# Side-chain replacements in a minibinder against a four-helix bundle

The starting design was a 77-residue minibinder modelled against the helices of a four-helix bundle protein from Bacteroidota.

Target sequence: MVWQKAIEFTKIILALTNEIKGHYRLLEQLEAAAASVPQNIAEGKGRVSTKEFIHFLYISRGSLYEAITVVLLLHNINLIDDNKLEELEGLGIEITKMLNSLISKERKKLLAD

Starting binder: SKRYRRTLLKFAKLMLADDDDDDDDDDDDEIDELDEEEANAILERGQEYMVAMFKAMGNPEAVDLSKIAFSQVLSDQ

The predicted pose of the binder on its target:
């Protein structure tokens, strides 16, 4: 389930940021982006409208891309290692594919009407 | 580094894809099929996306760092 994967991703991010010193604004932005991924999936699921569900899935996907972008920067400045980047990359790709599949499914419902 | 470049390529392809795209790419296989010119074009587009995102976040330090990171990606070829 994509929500559970998004929670796993957020937990890894929060553990990682807890150990990094410095760059506090960037780390705050990363934590917010990571937490927004599962939060927007849940918000969209709670909506009645298919259009609203799709909207929140797009927001969730954008938050994931934001989090991965910051992770890439942190890796480049040697604050996370290759193993951590690979772990977050794998989860990030899996979540993105699940979100894209959900978005596609929900958009087809709109066309069927 | 090689890991950074590969991860950037994978996510640049995803971030730049059209919303309607049924793109189920196996990122490893499709990345391996890119020639150098195709890969560099994707990397440049991904870099532009990253810079724009850090600007929107209001983080000029991150903007500067991402530009430095990208110059190393290009020189590592």
């Amino acid at each position: 389930m994509v929500w559970q994967k998004a929670i796993e991703f957020t937990k890894i991010i929060l553990a990682l940021t807890n150990e990094i010193k410095g760059h506090y604004r960037l780390l705050e932005q990363l934590e917010a982006a990571a937490a927004s991924v599962p939060q927007n999936i849940a918000e969209g699921k709670g909506r009645v409208s298919t259009k609203e569900f799709i909207h929140f899935l797009y927001i969730s996907r954008g938050s994931l891309y934001e989090a991965i972008t910051v992770v890439l920067l942190l890796h480049n400045i040697n604050l996370i290692d290759d193993n951590k980047l690979e772990e977050l990359e794998g989860l990030g790709i899996e979540i993105t594919k699940m979100l894209n599949s959900l978005i596609s499914k929900e958009r087809k419902k709109l066309l069927a009407d | 580094s090689k890991r950074y470049r590969r991860t950037l390529l994978k996510f640049a392809k995803l971030m730049l894809a059209d919303d309607d795209d049924d793109d189920d790419d196996d990122d490893d296989d499709e990345i391996d099929e890119l020639d150098e010119e195709e890969a560099n074009a994707i990397l440049e587009r991904g870099q532009e996306y990253m810079v724009a995102m850090f600007k929107a976040m209001g983080n000029p330090e991150a903007v500067d760092l991402s530009k430095i990171a990208f110059s190393q990606v290009l020189s590592d070829q």

The binder's first helix lay along the target's Tyr65, Leu72, Glu89 and Ile93. An acidic loop reached the target's Arg61 and Arg107, while the third and fourth helices covered its Thr69 and Leu73. All structures and binding outcomes here were computed, not measured.

Each mutant was compared with the parent, the best design up to that point. Replaced residues belong to the binder, and the partners they touch belong to the target.

## The helical faces

The first mutant was F11W+L14Y+L65N. Phe11 had lain among the target's Tyr65, Ile68, Glu89, Gly92 and Ile93, Leu14 against Ile93 and Thr96, and Leu65 against Leu73 and Ile77. The likely effect was neither stronger nor weaker predicted binding, so the parent stayed. Trp11 filled much the same site and Tyr14 reached Tyr65 and Lys97, but Asn65 lost Ile77. Gains and losses may have cancelled.

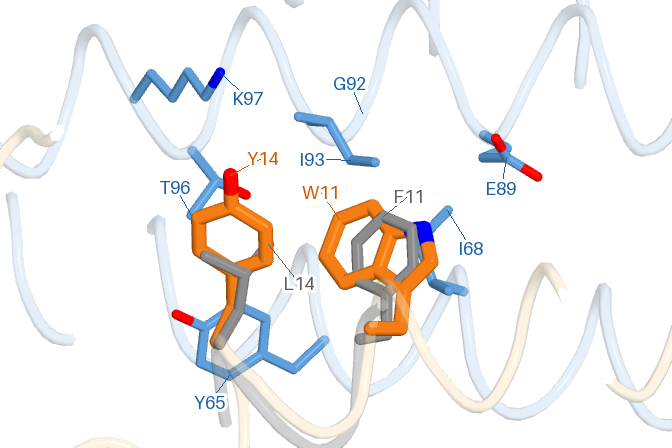
F11W and L14Y near the target's Tyr65, Ile93 and Thr96, with old side chains gray, new ones orange and target residues blue. These views use one predicted model apiece and draw its polar contacts as dashes; the text counts only contacts that most of the models share.

In Y4L+L14I+N59H, Tyr4 had rested on the target's Leu72 and Asn76, Leu14 on Ile93 and Thr96, and Asn59 had hydrogen-bonded to Gln29. The modelled mutant appeared to compromise binding and was dropped. The binder shifted, Ile14 gained Lys97 and Asn100, Leu4 lost Asn76, and His59 only grazed Glu66. The lost polar contacts may have outweighed the additions.

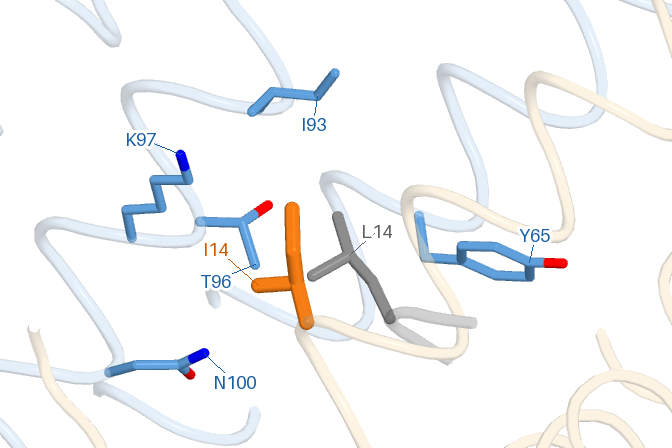
L14I beside the target's Ile93, Thr96, Lys97 and Asn100.

Next came E33A+Y49K+A69L. Glu33 had no lasting partner, Tyr49 brushed the target's Tyr65 and Thr69, and Ala69 touched Asn76. The combination was predicted to help binding greatly and became the parent. In a shifted pose, Leu69 covered Thr69, Leu72 and Leu73, while Ala33 and Lys49 made no regular contact. Burying that largely nonpolar patch was a plausible cause, though the leucine was not tested alone.

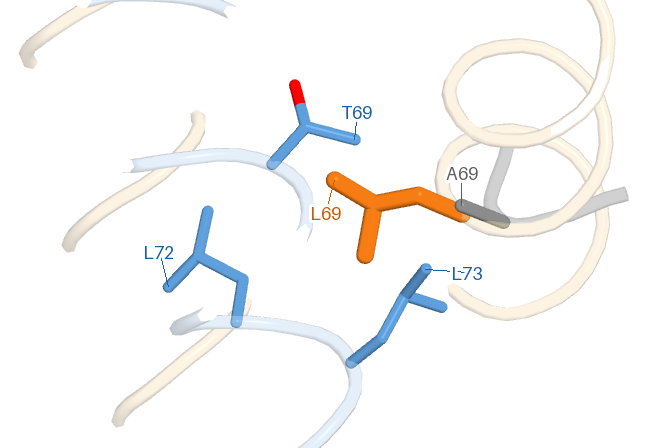
A69L at the target's Thr69, Leu72 and Leu73, with the old binder laid onto the new pose.

## The charged edges

D19E lengthened a loop residue that had only skimmed the target's Asn100 and Ser104. With it in place, the binder was expected to bind about the same, and the parent was retained. Glu19 formed a salt bridge with Arg61 and touched Ile103. Such a bridge on a flexible loop may barely repay the cost of displacing water.

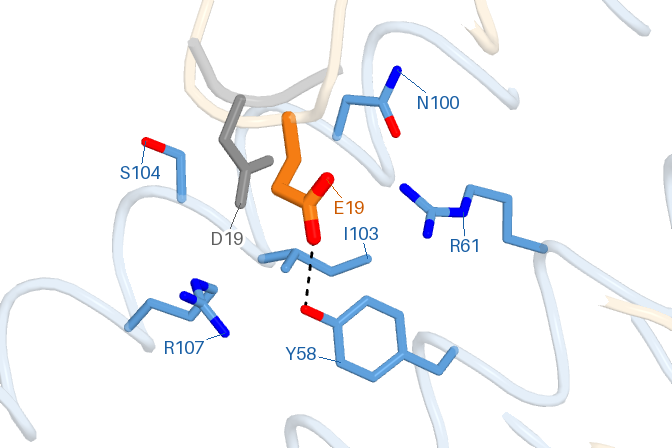
D19E near the target's Arg61, Ile103 and Arg107.

In R3E+K10D+L65M, Arg3 had touched the target's Asp82, Lys10 had touched Ile93 and formed a salt bridge with Glu89, and Leu65 had met Leu26 and Leu73. In silico, this looked like a large downgrade, and it was discarded. Glu3 sat near Glu86 and Glu89, and Asp10 also approached Glu89, so repulsion was the likely problem. Met65 kept Leu73 and traded Leu26 for Val70.

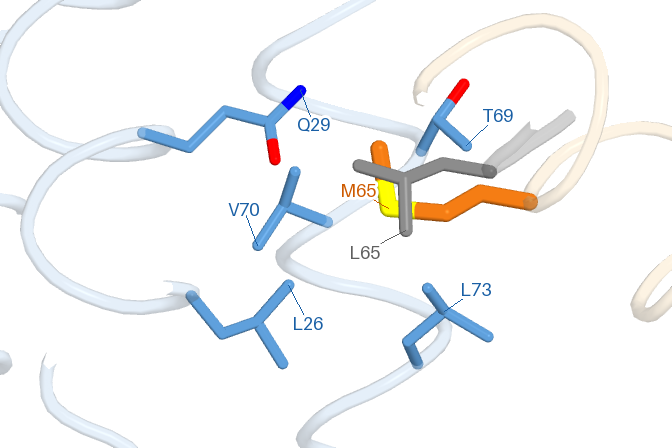
L65M among the target's Leu26, Val70 and Leu73.

## The ends of the first helix and its neighbors

Y4T removed a ring that had lain against the target's Leu72, His75 and Asn76 and hydrogen-bonded to Asn76. The predicted effect was stronger binding, and the mutant became the parent. Thr4 still touched Leu72 and Asn76 but hydrogen-bonded to His75, and the backbone of the binder's Ser1 bonded to Asn76. A compact polar side chain probably let this end of the helix settle better.

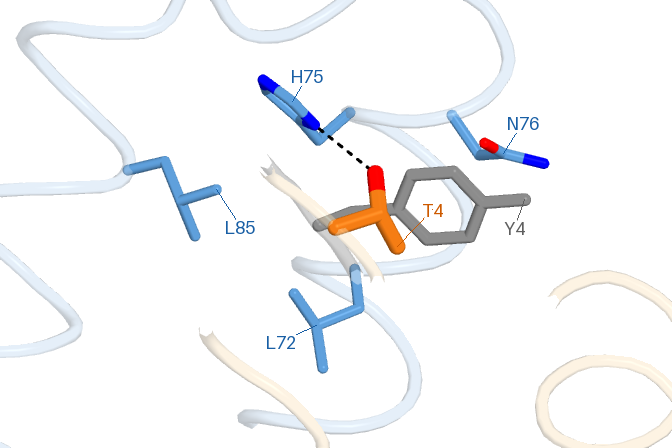
Y4T beside the target's Leu72, His75 and Asn76.

T7S+D19E+L65N followed. Thr7 had touched the target's Leu72 and Leu85 and hydrogen-bonded to Glu89, Asp19 had grazed Arg107 and its neighbors, and Leu65 had met Leu26 and Leu73. The set appeared to boost modelled binding and was carried forward. Ser7 kept the Glu89 bond, Glu19 paired with Arg107, and Asn65 hydrogen-bonded to Gln29 while still touching Leu73. The new polar pairs may have helped, but D19E alone had been neutral in an earlier parent, and no single replacement could be credited.

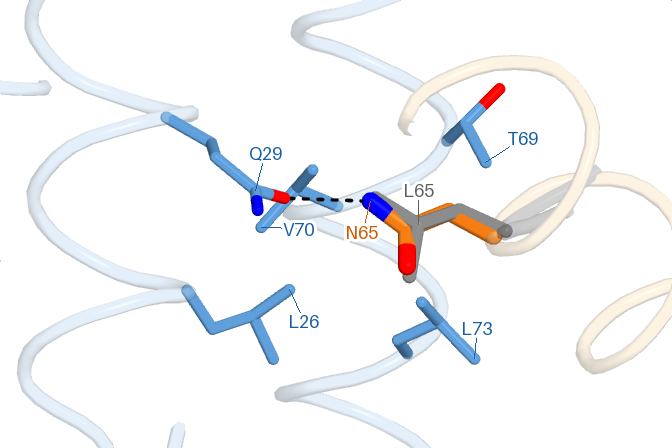
L65N near the target's Leu26, Gln29 and Leu73.

## The patch between Tyr65 and Ile93

F11K+A62N+N65S altered Phe11 in its site between the target's Tyr65 and Ile93, Ala62 against Glu66, and Asn65 at Gln29 and Leu73. It was predicted to hurt binding severely and was rejected. The mutant could not be placed reliably, so its contacts were unknown. Burying lysine's charge in a mostly nonpolar site was a reasonable suspect.

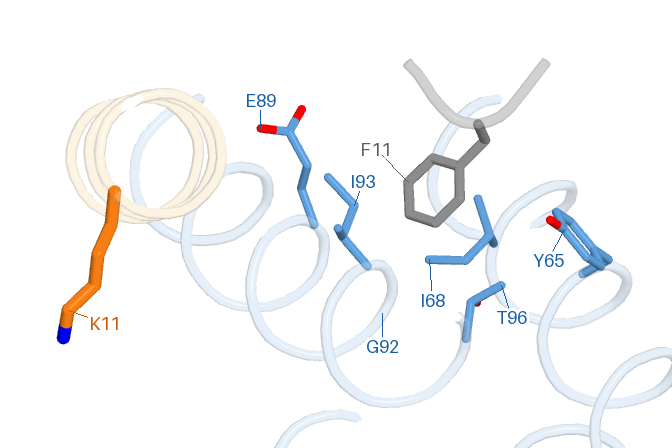
F11K near the target's Tyr65, Ile68 and Ile93, with the mutant laid onto the parent's pose.

L14Y was then tried alone, where Leu14 touched the target's Ile93, Thr96 and Lys97. With tyrosine there, predicted binding was about the same, and leucine stayed. Tyr14 kept those partners and added a hydrogen bond to Lys97, perhaps too exposed to water to matter.

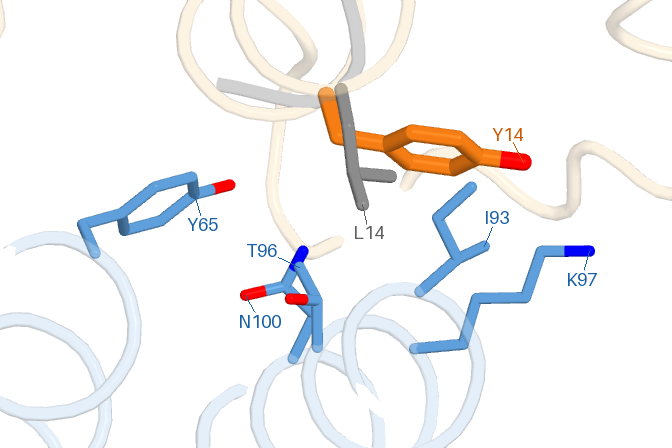
L14Y against the target's Ile93, Thr96 and Lys97.

## Around the target's Glu66 and Glu89

N59D changed a loop asparagine that hydrogen-bonded to the target's Glu66. Computationally it looked like a wash, and it was not kept. Asp59 lost the bond and sat near the like-charged Glu66. The contacts did not explain why this cost so little.

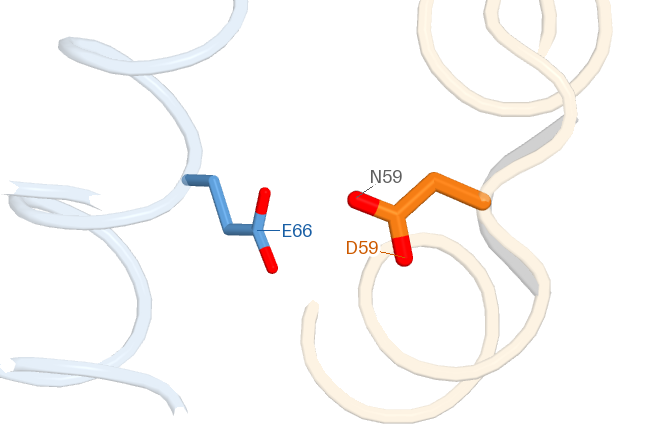
N59D beside the target's Glu66.

In R3L+F54H+N65L, Arg3 had formed a salt bridge with the target's Glu89 and touched His75, Asp82 and Leu85. Phe54 had rested on Tyr65 and Glu66, and Asn65 had bonded to Gln29. The expected effect was much weaker binding, so the parent stood. Leu3 lay beside the acidic Asp82 and Glu86 with no charge to offer, His54 lost Tyr65, and Leu65 lost Gln29. Any of these losses could have contributed.

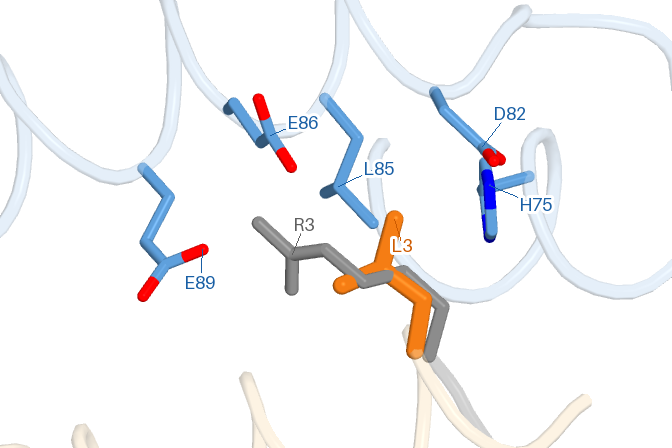
R3L near the target's Asp82, Leu85, Glu86 and Glu89.

## Across the middle of the interface

D26Y+M53D+L69F replaced Asp26, which touched the target's Ile93 and paired with Lys97, Met53 on Gly62 and Tyr65, and Leu69 on Thr69, Leu72 and Leu73. In the model it appeared to compromise binding badly, and it was dropped. Phe69 kept leucine's partners, but Tyr26 and Asp53 fell out of regular contact, and the binder's Phe11 lost Tyr65. Uncovering that tyrosine and breaking the salt bridge probably both mattered.

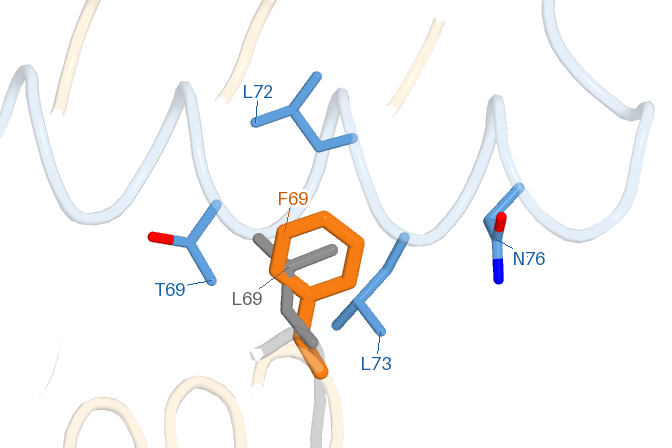
L69F over the target's Thr69, Leu72 and Leu73.

F11Y+D18F+I68G returned to Phe11 between the target's Tyr65 and Ile93, along with Asp18, paired with Arg61, and the binder's Ile68, resting on Leu73. It was not predicted to change binding appreciably, and the parent remained. Tyr11 kept the ring's contacts and hydrogen-bonded to the backbone of Glu89 and Ile93. Phe18 exchanged the salt bridge for packing on Arg61, Asn100 and Ile103, while Gly68 lost contact. These changes may have offset one another.

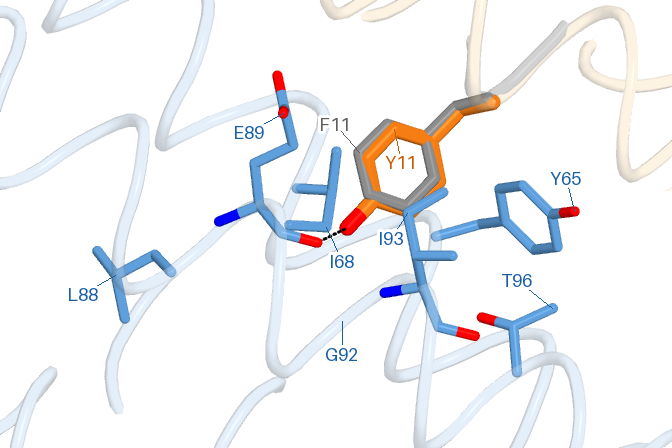
F11Y among the target's Tyr65, Glu89, Gly92 and Ile93.

## Around the target's Leu72 and Gln29

In T4L+S7F+D76L, Thr4 had by now hydrogen-bonded to both His75 and Asn76 of the target, Ser7 had bonded to Glu89, and Asp76 had grazed Asn76. With these replacements, the binder was expected to bind far worse, and they were discarded. Phe7 spread over Ile68, Leu72, Leu85 and Glu89, but it and Leu4 lost the hydrogen bonds, and Leu76 had no stable partner. Extra nonpolar bulk apparently could not replace those polar contacts.

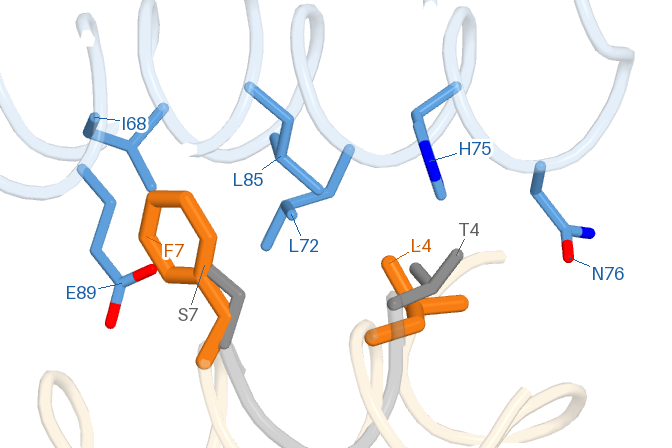
S7F and T4L near the target's Leu72, His75, Asn76 and Glu89.

M53F+E61I+L69A changed Met53 on the target's Gly62 and Tyr65, Glu61, which bonded to Arg25 and Gln29, and Leu69 on Thr69, Leu72 and Leu73. In silico it looked like a downgrade, and the parent was kept. Phe53 retained only Gly62, Ile61 only packing against Gln29, and Ala69 only Leu73. Thinner packing and the lost polar bonds were both plausible causes.

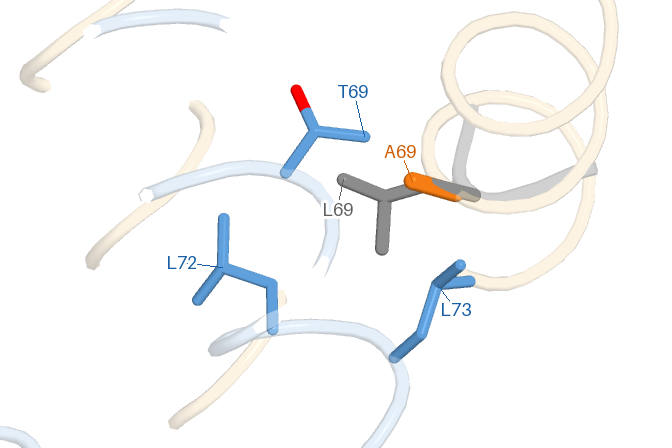
L69A at the target's Thr69, Leu72 and Leu73.

E61D shortened the glutamate that formed a salt bridge with the target's Arg25 and a hydrogen bond with Gln29. The computed effect was neither stronger nor weaker binding, so Glu61 stayed. Asp61 preserved both interactions, suggesting that either length of acid could reach.

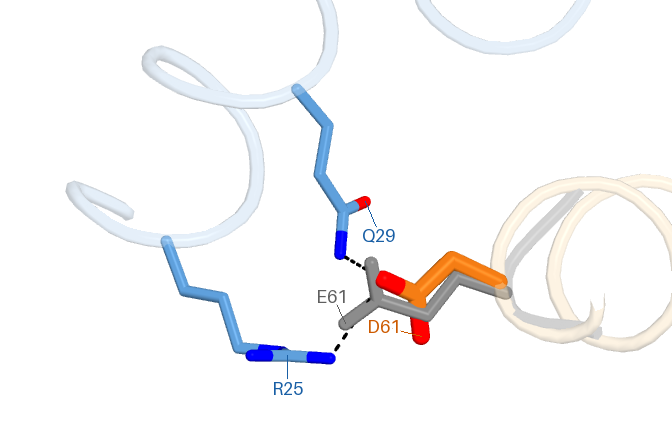
E61D beside the target's Arg25 and Gln29.

In L8P+D25Y+Q72V, Leu8 had touched the target's Leu72, Asp25 had paired with Lys97, and Gln72 had hydrogen-bonded to Asn76. The set appeared to weaken predicted binding sharply and was rejected. No trustworthy arrangement of the complex emerged. Proline cannot donate a backbone hydrogen bond and may have disrupted the first helix, though the other replacements also removed polar groups.

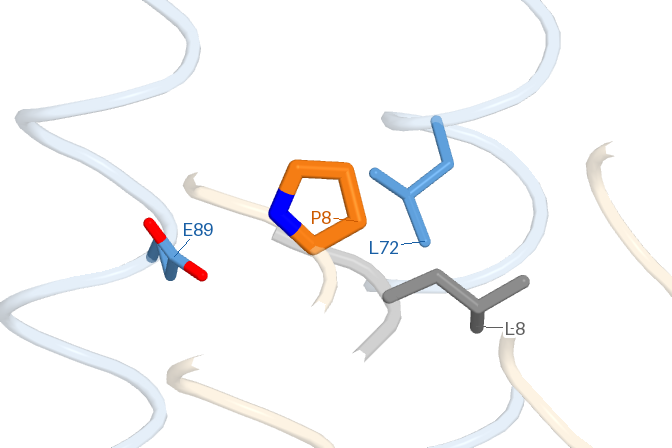
L8P near the target's Leu72 and Glu89.

T4Y+N65L+L69A restored three starting residues. Thr4 had bonded to the target's His75 and Asn76, Asn65 to Gln29, and Leu69 had covered Thr69, Leu72 and Leu73. The reversal was predicted to hurt binding greatly and was not adopted. Tyr4 and Leu65 made none of those hydrogen bonds, Ala69 no longer held contact, and the binder's Phe11 lost Glu89 and Gly92. This suggested that the three positions mattered as a group.

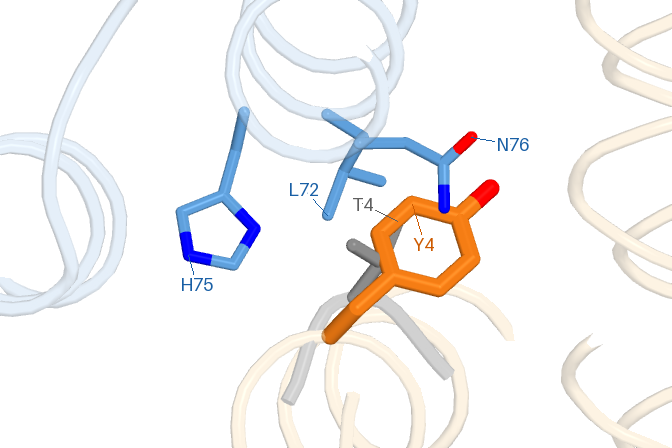
T4Y beside the target's Leu72, His75 and Asn76.

## What the target wants from a binder

The best design carried Y4T+T7S+D19E+E33A+Y49K+L65N+A69L. It was predicted to bind far better than the starting design, with a confidently modelled interface.

Final binder: SKRTRRSLLKFAKLMLADEDDDDDDDDDDEIDALDEEEANAILERGQEKMVAMFKAMGNPEAVDNSKILFSQVLSDQ

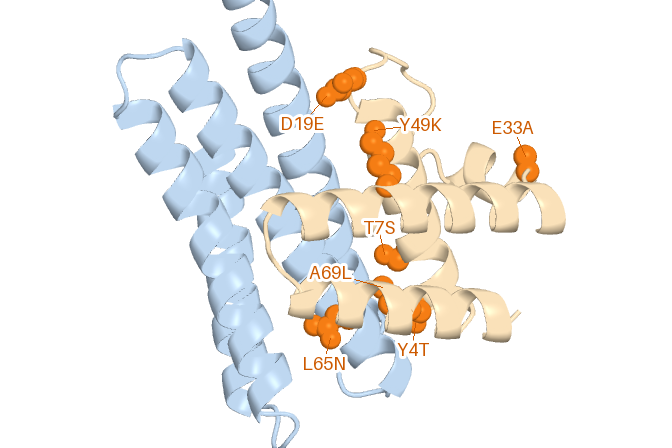
The final complex, with the target pale blue, the binder pale orange and side chains that differ from the start as orange spheres.

The predictions favored a nonpolar center. That meant an aromatic ring at binder position 11 between the target's Tyr65 and Ile93, leucine or tyrosine at 14, Met53 and Phe54 against Tyr65, and leucine at 69 over Thr69, Leu72 and Leu73.

Around that center they favored compact hydrogen-bonding side chains: Thr4 for the target's His75 and Asn76, Ser7 for Glu89, and Asn65 for Gln29. They also favored complementary charges, with the binder's Arg3 and Lys10 facing Glu89, its acidic loop facing Lys97 and Arg107, and either acid at 61 facing Arg25.

The predictions argued against acids near the target's Glu89, charges at binder positions 11 and 53, proline in the first helix, bulky residues at 4 and 7, and alanine at 69. Most of these warnings came from combined replacements, so individual blame remained an inference. An extra exposed hydrogen bond or salt bridge was not by itself enough to improve predicted binding.